# Shaping a nanobody against a MarR-type protein

The target was an Actinomycetes protein with a MarR-type helix-turn-helix domain, a fold common among bacterial transcription regulators. Its binding site combined a beta strand with neighboring loops and glutamate-rich helices.

Target sequence: MTTRAPADHASAPSQVPGTRPRLTGTGTSTGAGTVTGTAALAGERGPAPVPAAQARPSVLAGELRVAIGRSARRIRAERGEADLSEAQFGVLAALTAVGPMTPGALAEREHVRPPSMTRTVNSLVELGLVVKTGHPTDGRQITVALTSAGEAEVRETRRRRDAWLTRRLATLTSDERVLLVRAAELLRRIAAQ

Starting nanobody: EVQLVESGGGTVQPGGSLRLSCEVSGTDVSRSAMGWDRQAPGKQRELVATINRRGRILYADSVKGRFAISRDKDKNTVYLEMNNLKPEDTAVYYCDVAYKVPGTPLSYESWGQGTQVTVSS

In silico complex, binder last:
Amino acid sequence: MTTRAPADHASAPSQVPGTRPRLTGTGTSTGAGTVTGTAALAGERGPAPVPAAQARPSVLAGELRVAIGRSARRIRAERGEADLSEAQFGVLAALTAVGPMTPGALAEREHVRPPSMTRTVNSLVELGLVVKTGHPTDGRQITVALTSAGEAEVRETRRRRDAWLTRRLATLTSDERVLLVRAAELLRRIAAQ
Amino acid sequence: EVQLVESGGGTVQPGGSLRLSCEVSGTDVSRSAMGWDRQAPGKQRELVATINRRGRILYADSVKGRFAISRDKDKNTVYLEMNNLKPEDTAVYYCDVAYKVPGTPLSYESWGQGTQVTVSS
């Protein structure tokens, strides 16, 4: 969860404050109401300015969630030759990242119920993309591992996704691509928490 | 026990053709996922072609249009026809099979010893 609470509702200025005139009073103060930007922005402003309200965490979170979600869905639409479902590819990707895994560990990692994972794994066995072998320390358990074809399918899918993204990035200016390099670093940092 | 024996490698000039054969024992090639991998000196092993249990064929982009995988159930043999060979195709070629162990949920992948293909002027 990336929501933080550094800023609440923007400090409006506020105020008034001012004191109300007295019944017999002298002097009326103007309600205080000048809002000033936060010192956090002074001297720390980076490149092209954006409206301060758009940079508030609560506002930025919505914009980032939509942009990241749309981008991820479009990238995932690029599929390899086997034309795998997202569930099928997720298993191959997990095995690529972690190595051989039990179906139970896969179900946990992919947030699916065990019967669904069993069905997905069996379909991948039928496609020749994974095998189910004996567990290295418990011969009654099974381990799912990539075949050579499974490894190649992951590489091909990633290649196609990167090629698509490269073509889209080529439509941007050099300055925009540099900005995205910095944004990618920030996104990795946010996700690591 | 599953065994695979590759043959048909050799040396050819660029543009030439070769046919590799892989004789399989211990499992039925028509009911197994079969493939060919290759490993060039100093490089990682890579998939060349595969044919799954239902007959769907996949090729690496580098060989698509030039190579063809097929199987012969009468001889329990898998072939790789290689046409328009290039120096970049020089490698040891391995046949592989992904097969199920009857009566169990287990399956395995096995490879042969490989056959050398050399494309040189």
């Amino acid at each position: 969860m990336t929501t933080r609470a550094p800023a609440d509702h923007a400090s409006a200025p506020s105020q008034v404050p001012g004191t109300r005139p007295r019944l017999t009073g002298t002097g009326t103060s103007t309600g205080a109401g000048t809002v000033t930007g936060t010192a956090a922005l002074a001297g720390e402003r980076g490149p092209a300015p954006v409206p301060a309200a758009q940079a508030r965490p609560s506002v930025l979170a919505g914009e980032l969630r939509v942009a990241i979600g749309r981008s991820a869905r479009r990238i995932r639409a690029e599929r390899g030759e086997a034309d795998l479902s997202e569930a099928q590819f997720g298993v191959l990707a997990a095995l690529t990242a972690v190595g051989p895994m039990t179906p139970g560990a896969l179900a946990e990692r992919e947030h699916v119920r065990p019967p669904s994972m069993t069905r997905t794994v069996n379909s991948l066995v039928e496609l020749g993309l994974v095998v189910k072998t004996g567990h290295p320390t418990d011969g009654r358990q099974i381990t799912v591992a990539l075949t050579s074809a499974g490894e190649a399918e992951v590489r091909e899918t990633r290649r196609r996704r990167d090629a698509w993204l490269t073509r889209r990035l080529a439509t941007l200016t050099s300055d925009e691509r540099v900005l995205l390099v910095r944004a990618a670093e920030l996104l990795r940092r946010i996700a690591a928490q | 026990e599953v065994q695979l024996v590759e043959s048909g490698g050799g040396t050819v000039q660029p543009g030439g053709s070769l046919r590799l054969s892989c004789e399989v024992s211990g499992t039925d090639v028509s009911r197994s996922a079969m493939g060919w991998d290759r490993q060039a000196p100093g490089k990682q092993r890579e998939l060349v072609a595969t044919i799954n249990r239902r007959g769907r064929i996949l090729y690496a982009d580098s060989v698509k249009g030039r190579f063809a995988i097929s199987r012969d159930k009468d001889k329990n043999t898998v072939y790789l026809e290689m046409n328009n060979l290039k120096p970049e195709d020089t490698a040891v070629y391995y046949c592989d099979v992904a097969y199920k162990v009857p009566g169990t949920p287990l399956s395995y992948e096995s490879w042969g010893q490989g056959t050398q293909v050399t494309v040189s002027s």

All structures and binding effects here were computed, not measured. Residues are numbered sequentially along each chain, rather than by an antibody scheme.

Initially, the nanobody's CDR3 loop ran along target V131 to T133, while CDR2 reached target E81, A82, E126 and L127. Each step mutated the parent sequence, meaning the best design up to that point.

## CDR3 and the target strand

Step 1, S107Y+Y108M+E109H in CDR3, was predicted to impair binding severely. S107 had hydrogen-bonded to the backbone of target K132, Y108 had rested on target T133, and E109 had bonded to the backbone of target S148. The variant could not be placed reliably, so its contacts were unknown.

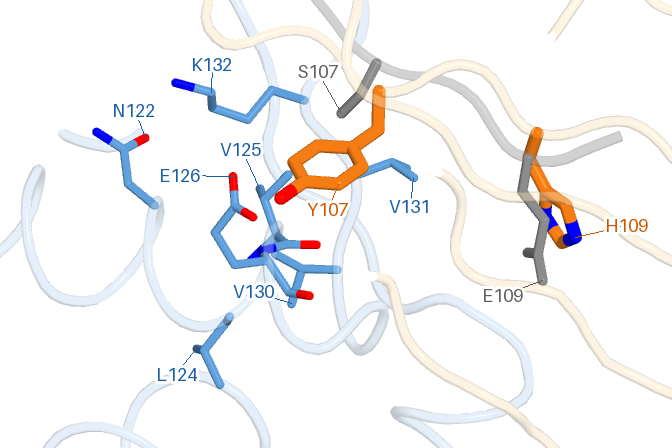
S107Y and E109H overlaid on the parent pose, with old side chains gray, new ones orange, and target residues including V125, V131 and K132 blue. The close-ups each come from a single predicted structure, whose polar contacts are dashed; only those that persist from model to model count as bonds in the text.

In step 2, P105E+S107D+E109T, predicted affinity decreased sharply. P105 had only grazed target K132 and I142, whereas S107 had nestled against target V131. No dependable pose emerged, but holding a charged aspartate against that nonpolar valine may have been costly.

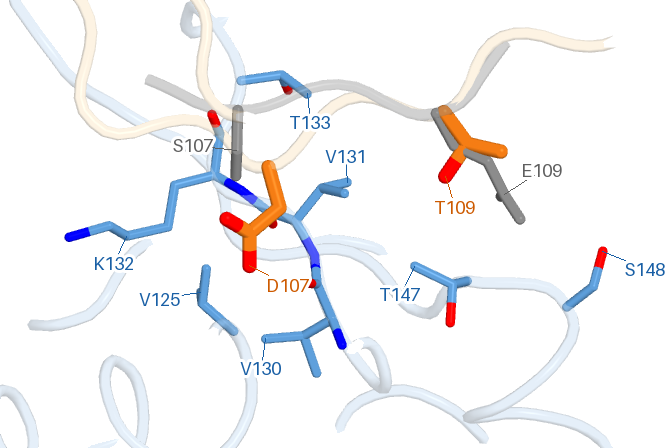
S107D and E109T on the parent pose, near target V131, K132 and S148.

Step 3, L106R+Y108F, underperformed in silico. Phenylalanine preserved the tyrosine's contact with target T133. Arginine kept the leucine's contact with target I142 and bonded to the backbone of target G139, but left T133. The new bond perhaps failed to repay the lost packing.

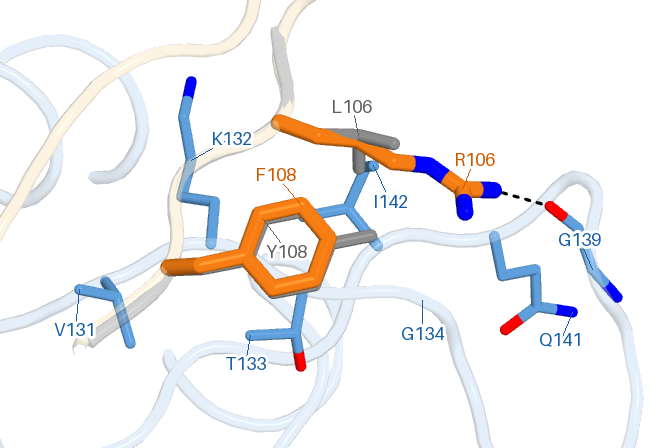
L106R and Y108F beside target T133, G139 and I142.

Step 4, L106E+S107V, was computed to be highly unfavorable. The binding geometry was unresolved. Glutamate put a charge where leucine had covered target T133 and I142, and valine removed the serine hydroxyl beside target K132. Either could have hurt.

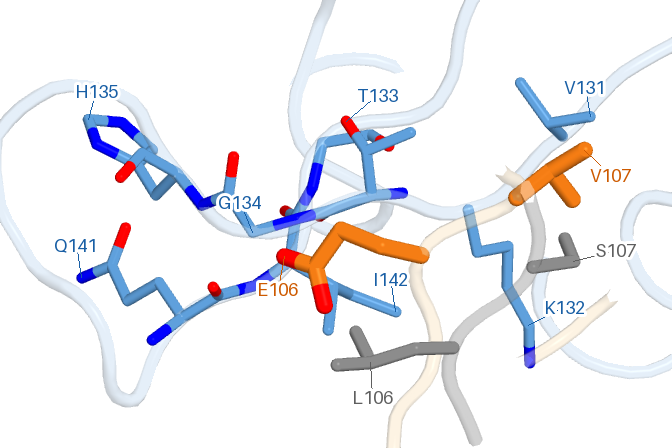
L106E and S107V on the parent pose, near target K132, T133 and I142.

## CDR2 and CDR3 across the site

The predicted effect of step 5, R56S+S107P, was strongly negative. R56 in CDR2 had bonded to the backbone of target A82. Proline lacks a backbone NH and might have disrupted pairing with target K132, though there was no trustworthy structure to confirm this.

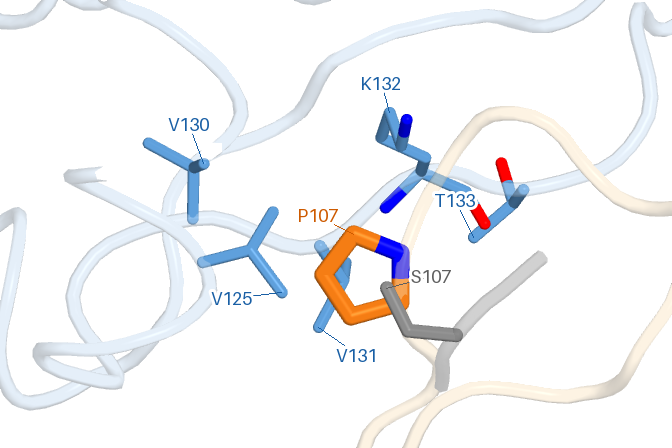
S107P on the parent pose, near target V131, K132 and T133.

With K100R+L106H in step 6, predicted affinity decreased. K100 in CDR3 had touched target V125 and formed a salt bridge with target E126. The new pose was uncertain, but arginine's broader tip or histidine's polarity beside target I142 may have fitted poorly.

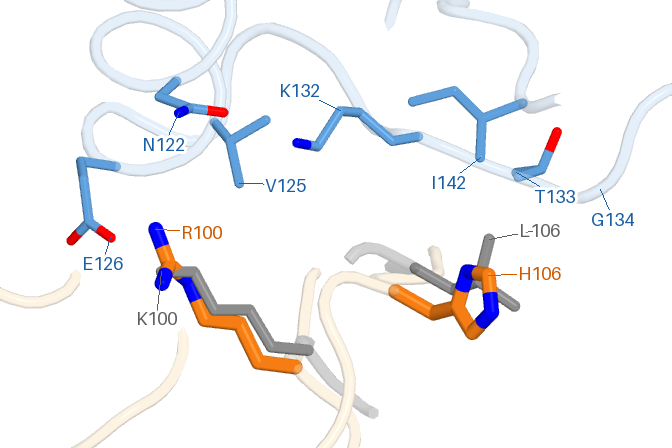
K100R and L106H on the parent pose, near target E126, T133 and I142.

Step 7, N52W+S107Q, underperformed badly in silico. N52 in CDR2 had lain against target L127, and S107 against target V131. Both replacements were larger, making crowding plausible, although no reliable complex was obtained.

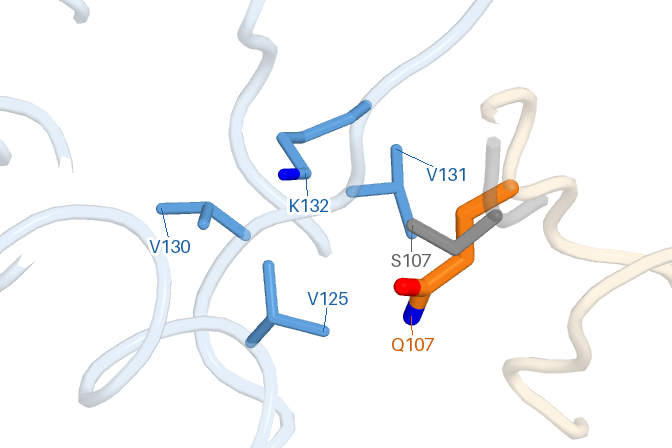
S107Q on the parent pose, near target V125, V131 and K132.

Step 8 combined K100R+S107E and was predicted to impair binding greatly. Its pose was unsettled. Arginine retained the charge that had paired with target E126, while glutamate may have suffered because, unlike serine, it cannot donate a side-chain hydrogen bond to the target backbone.

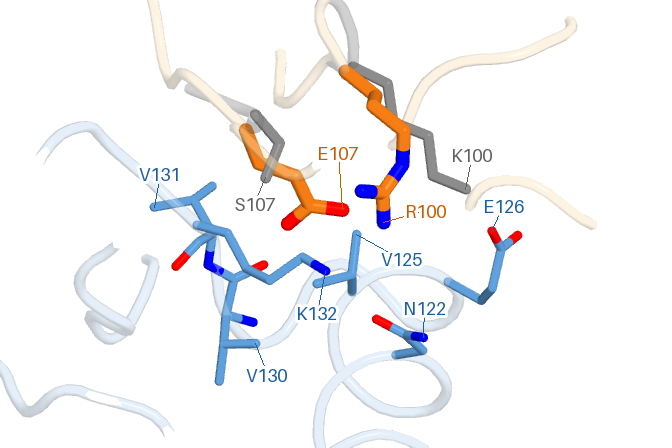
K100R and S107E on the parent pose, near target V125, E126 and K132.

For step 9, T50L+S107E, the predicted effect was strongly negative. T50 in CDR2 had only brushed target A149, and the new contacts could not be assigned. A second large drop involving S107E cast suspicion on that mutation without isolating it.

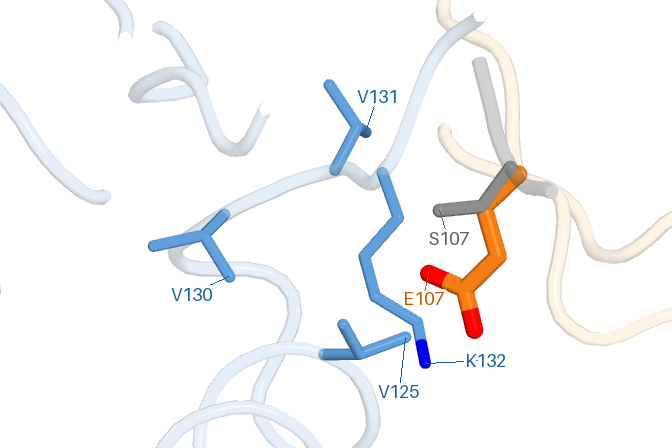
S107E on the parent pose, near target V130, V131 and K132.

Step 10, R56I+S107P, was computed to be very unfavorable. Isoleucine could not reproduce arginine's hydrogen bond to target A82, and proline again probably disturbed the pairing with target K132. As in step 5, no credible pose was found.

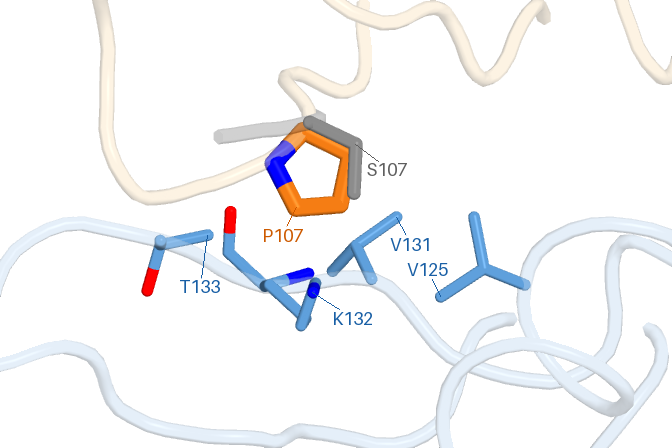
S107P on the parent pose, near target V125, V131 and K132.

## The target's helices and adjoining loops

Step 11, R53I+R54Y in CDR2, outperformed the parent sequence in silico. I53 still leaned on target E126 but gave up arginine's salt bridge. Y54 skimmed the same glutamate, where R54 had made no lasting contact, and binder R56 gained packing against target A82. The salt bridge therefore seemed dispensable, though the contacts did not clearly explain the gain. Both mutations were carried forward.

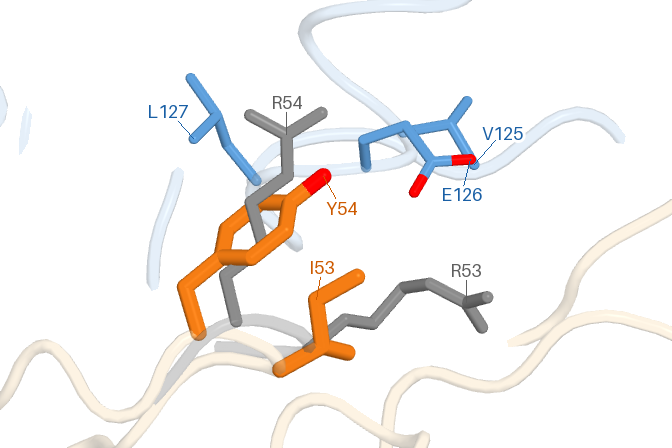
R53I and R54Y beside target V125, E126 and L127.

In step 12, L58N+E109Q, predicted affinity decreased. N58 in CDR2 touched target E81, as leucine had. Q109 kept glutamate's packing on target T147 and its bond to the backbone of target S148, adding another to that serine's side chain. The loss of leucine's nonpolar surface may have outweighed this.

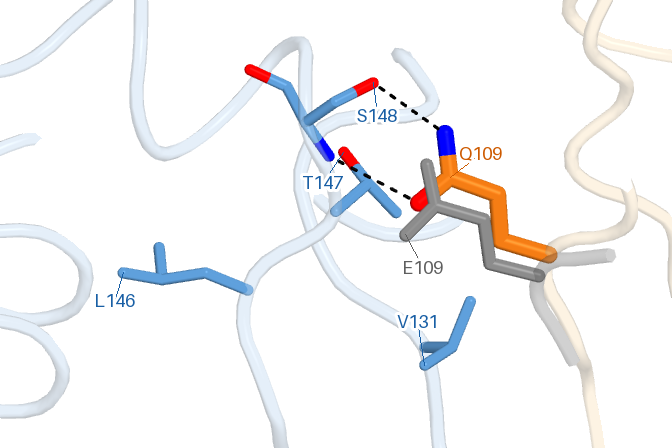
E109Q beside target T147 and S148.

The predicted effect of step 13, R56N+P105V, was roughly neutral. N56 lost arginine's bonds to the backbone of target E81 and A82, while V105 exchanged proline's glancing contact with target K132 for packing against target I142. The changes may have cancelled out, or both mattered little. The parent sequence stayed.

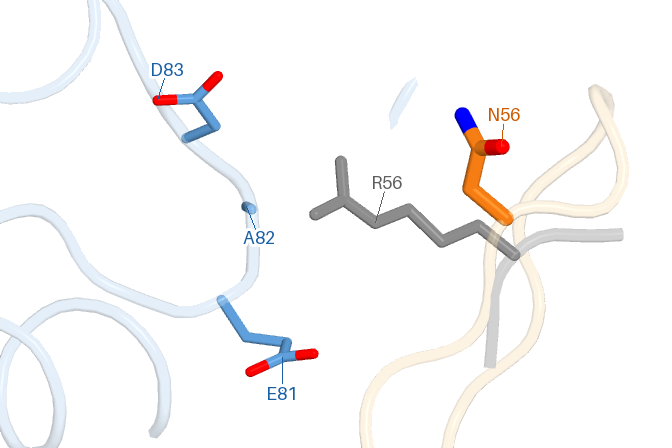
R56N beside target E81, A82 and D83.

Step 14, I53R+E109R, was predicted to impair binding severely. The pose was unreliable. Arginine at 53 had been accommodated beside target E126 in the starting design, so the long, positive R109 near target T147 and S148 was the likelier cause.

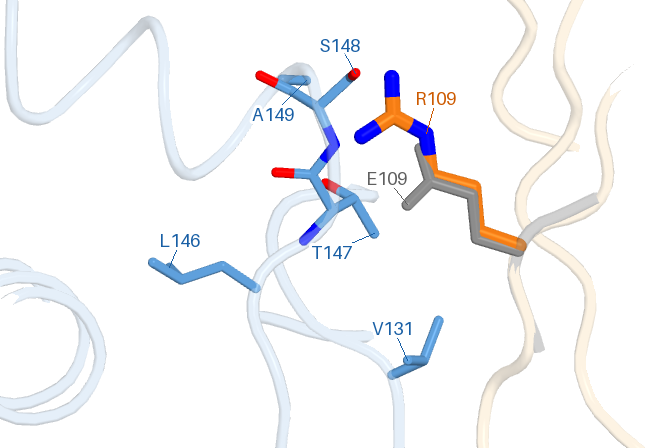
E109R on the parent pose, near target T147, S148 and A149.

Step 15, I53H+S107Y, underperformed by a wide margin in silico. Histidine replaced the isoleucine on target E126, and tyrosine brought a large ring where serine had hugged the target strand. A clash was plausible, but no firm pose was available to show one.

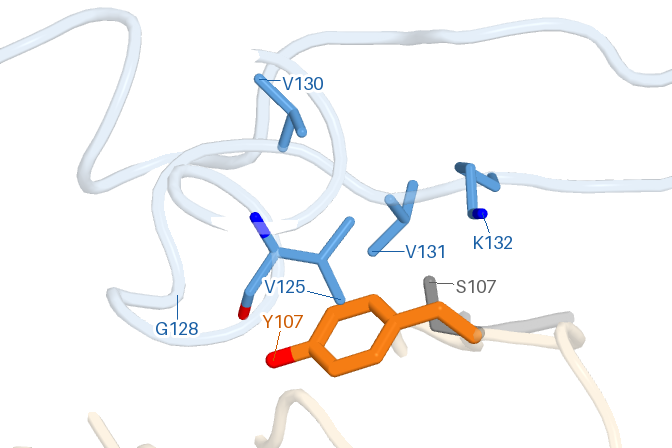
S107Y on the parent pose, near target G128, V131 and K132.

Step 16, Y54R+P105V+E109Q, was computed to be unfavorable. R54 lost tyrosine's light touch on target E126, V105 reached target I142, and Q109 simply matched glutamate's contacts with target T147 and S148. These small differences offered no clear explanation.

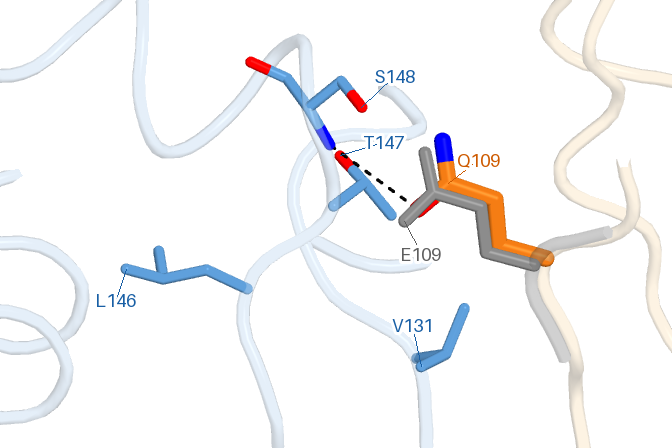
E109Q beside target V131, T147 and S148.

With Y54R+L58N+E109Q in step 17, predicted affinity increased greatly. R54 settled against target L127, replacing tyrosine's faint contact with target E126. Position 58 moved from target E81 to the helix, where asparagine lay against target A152 and E156 and hydrogen-bonded to E153. Q109 bonded to both the backbone and side chain of target S148.

Elsewhere, binder A33 met target G128, and framework L47 met target S148 and E151. Binder D37, R56 and K64 lost their polar links to target S148, A82 and E81, respectively. Only Y54R separated this variant from step 12, yet it had not sufficed in step 16, suggesting that R54 and N58 together let the nanobody sit differently. This became the parent sequence.

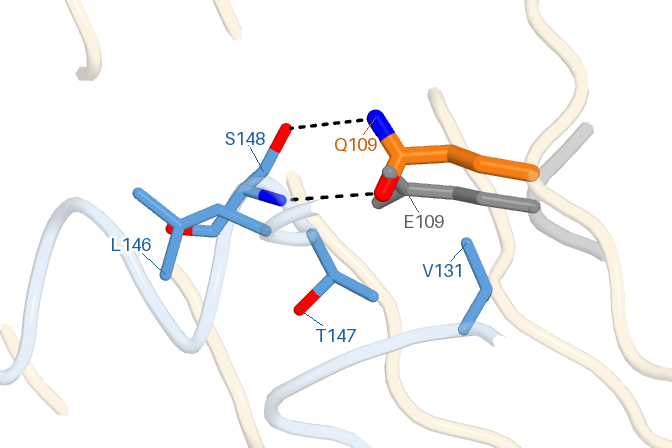
E109Q beside target L146, T147 and S148.

Step 18, M34A+R56N, was predicted to improve binding. Position 34 in CDR1 had no persistent target contact before or after. N56 kept arginine's packing against target E81, which binder N58 now touched too. With its bond to target A82 already gone, arginine may have become expendable, although an indirect effect of M34A was also possible. Both mutations were kept.

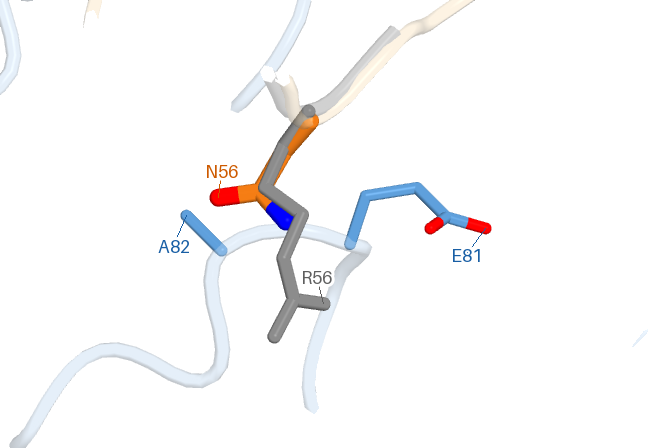
R56N beside target E81 and A82.

## The whole interface

The best design came from step 18 and far outperformed the start in silico. It carried M34A+R53I+R56N+L58N+E109Q, with position 54 back to arginine, and its modelled interface was confident.

Final nanobody: EVQLVESGGGTVQPGGSLRLSCEVSGTDVSRSAAGWDRQAPGKQRELVATINIRGNINYADSVKGRFAISRDKDKNTVYLEMNNLKPEDTAVYYCDVAYKVPGTPLSYQSWGQGTQVTVSS

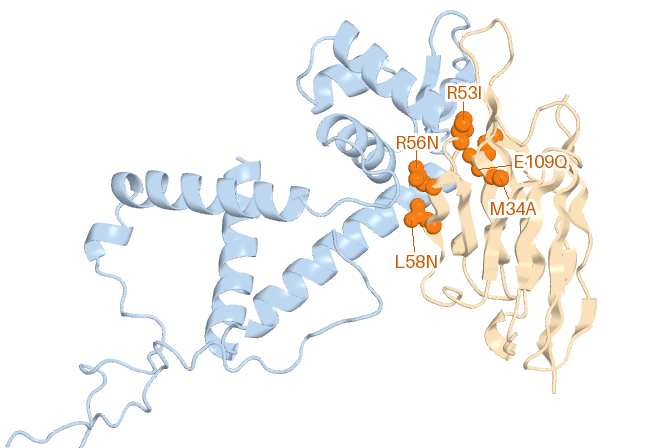
The final complex, with the target pale blue, the nanobody pale orange, and side chains that differ from the start as orange spheres.

The predictions favor a CDR3 lying close along the target strand, with a small serine at 107 bonded to the backbone of target K132. Every variant replacing it fared far worse, although each also carried other mutations. Around it, they favor leucine at 106 and an aromatic ring at 108 against target T133, lysine at 100 pairing with target E126, and glutamine at 109 bonding to target S148.

In CDR2, the predictions favor a combination: nonpolar I53 against target E126 to G128, R54 on target L127, and compact amides at 56 and 58 near target E81 and E153. Framework L47 adds packing on the target helix, and binder D61 pairs with target R159. The predictions argue against bulk, charge or proline at 107, polar or charged replacements at 106, and arginine at 109. They also caution against judging positions separately, since N58 and Q109 were favored only together with R54.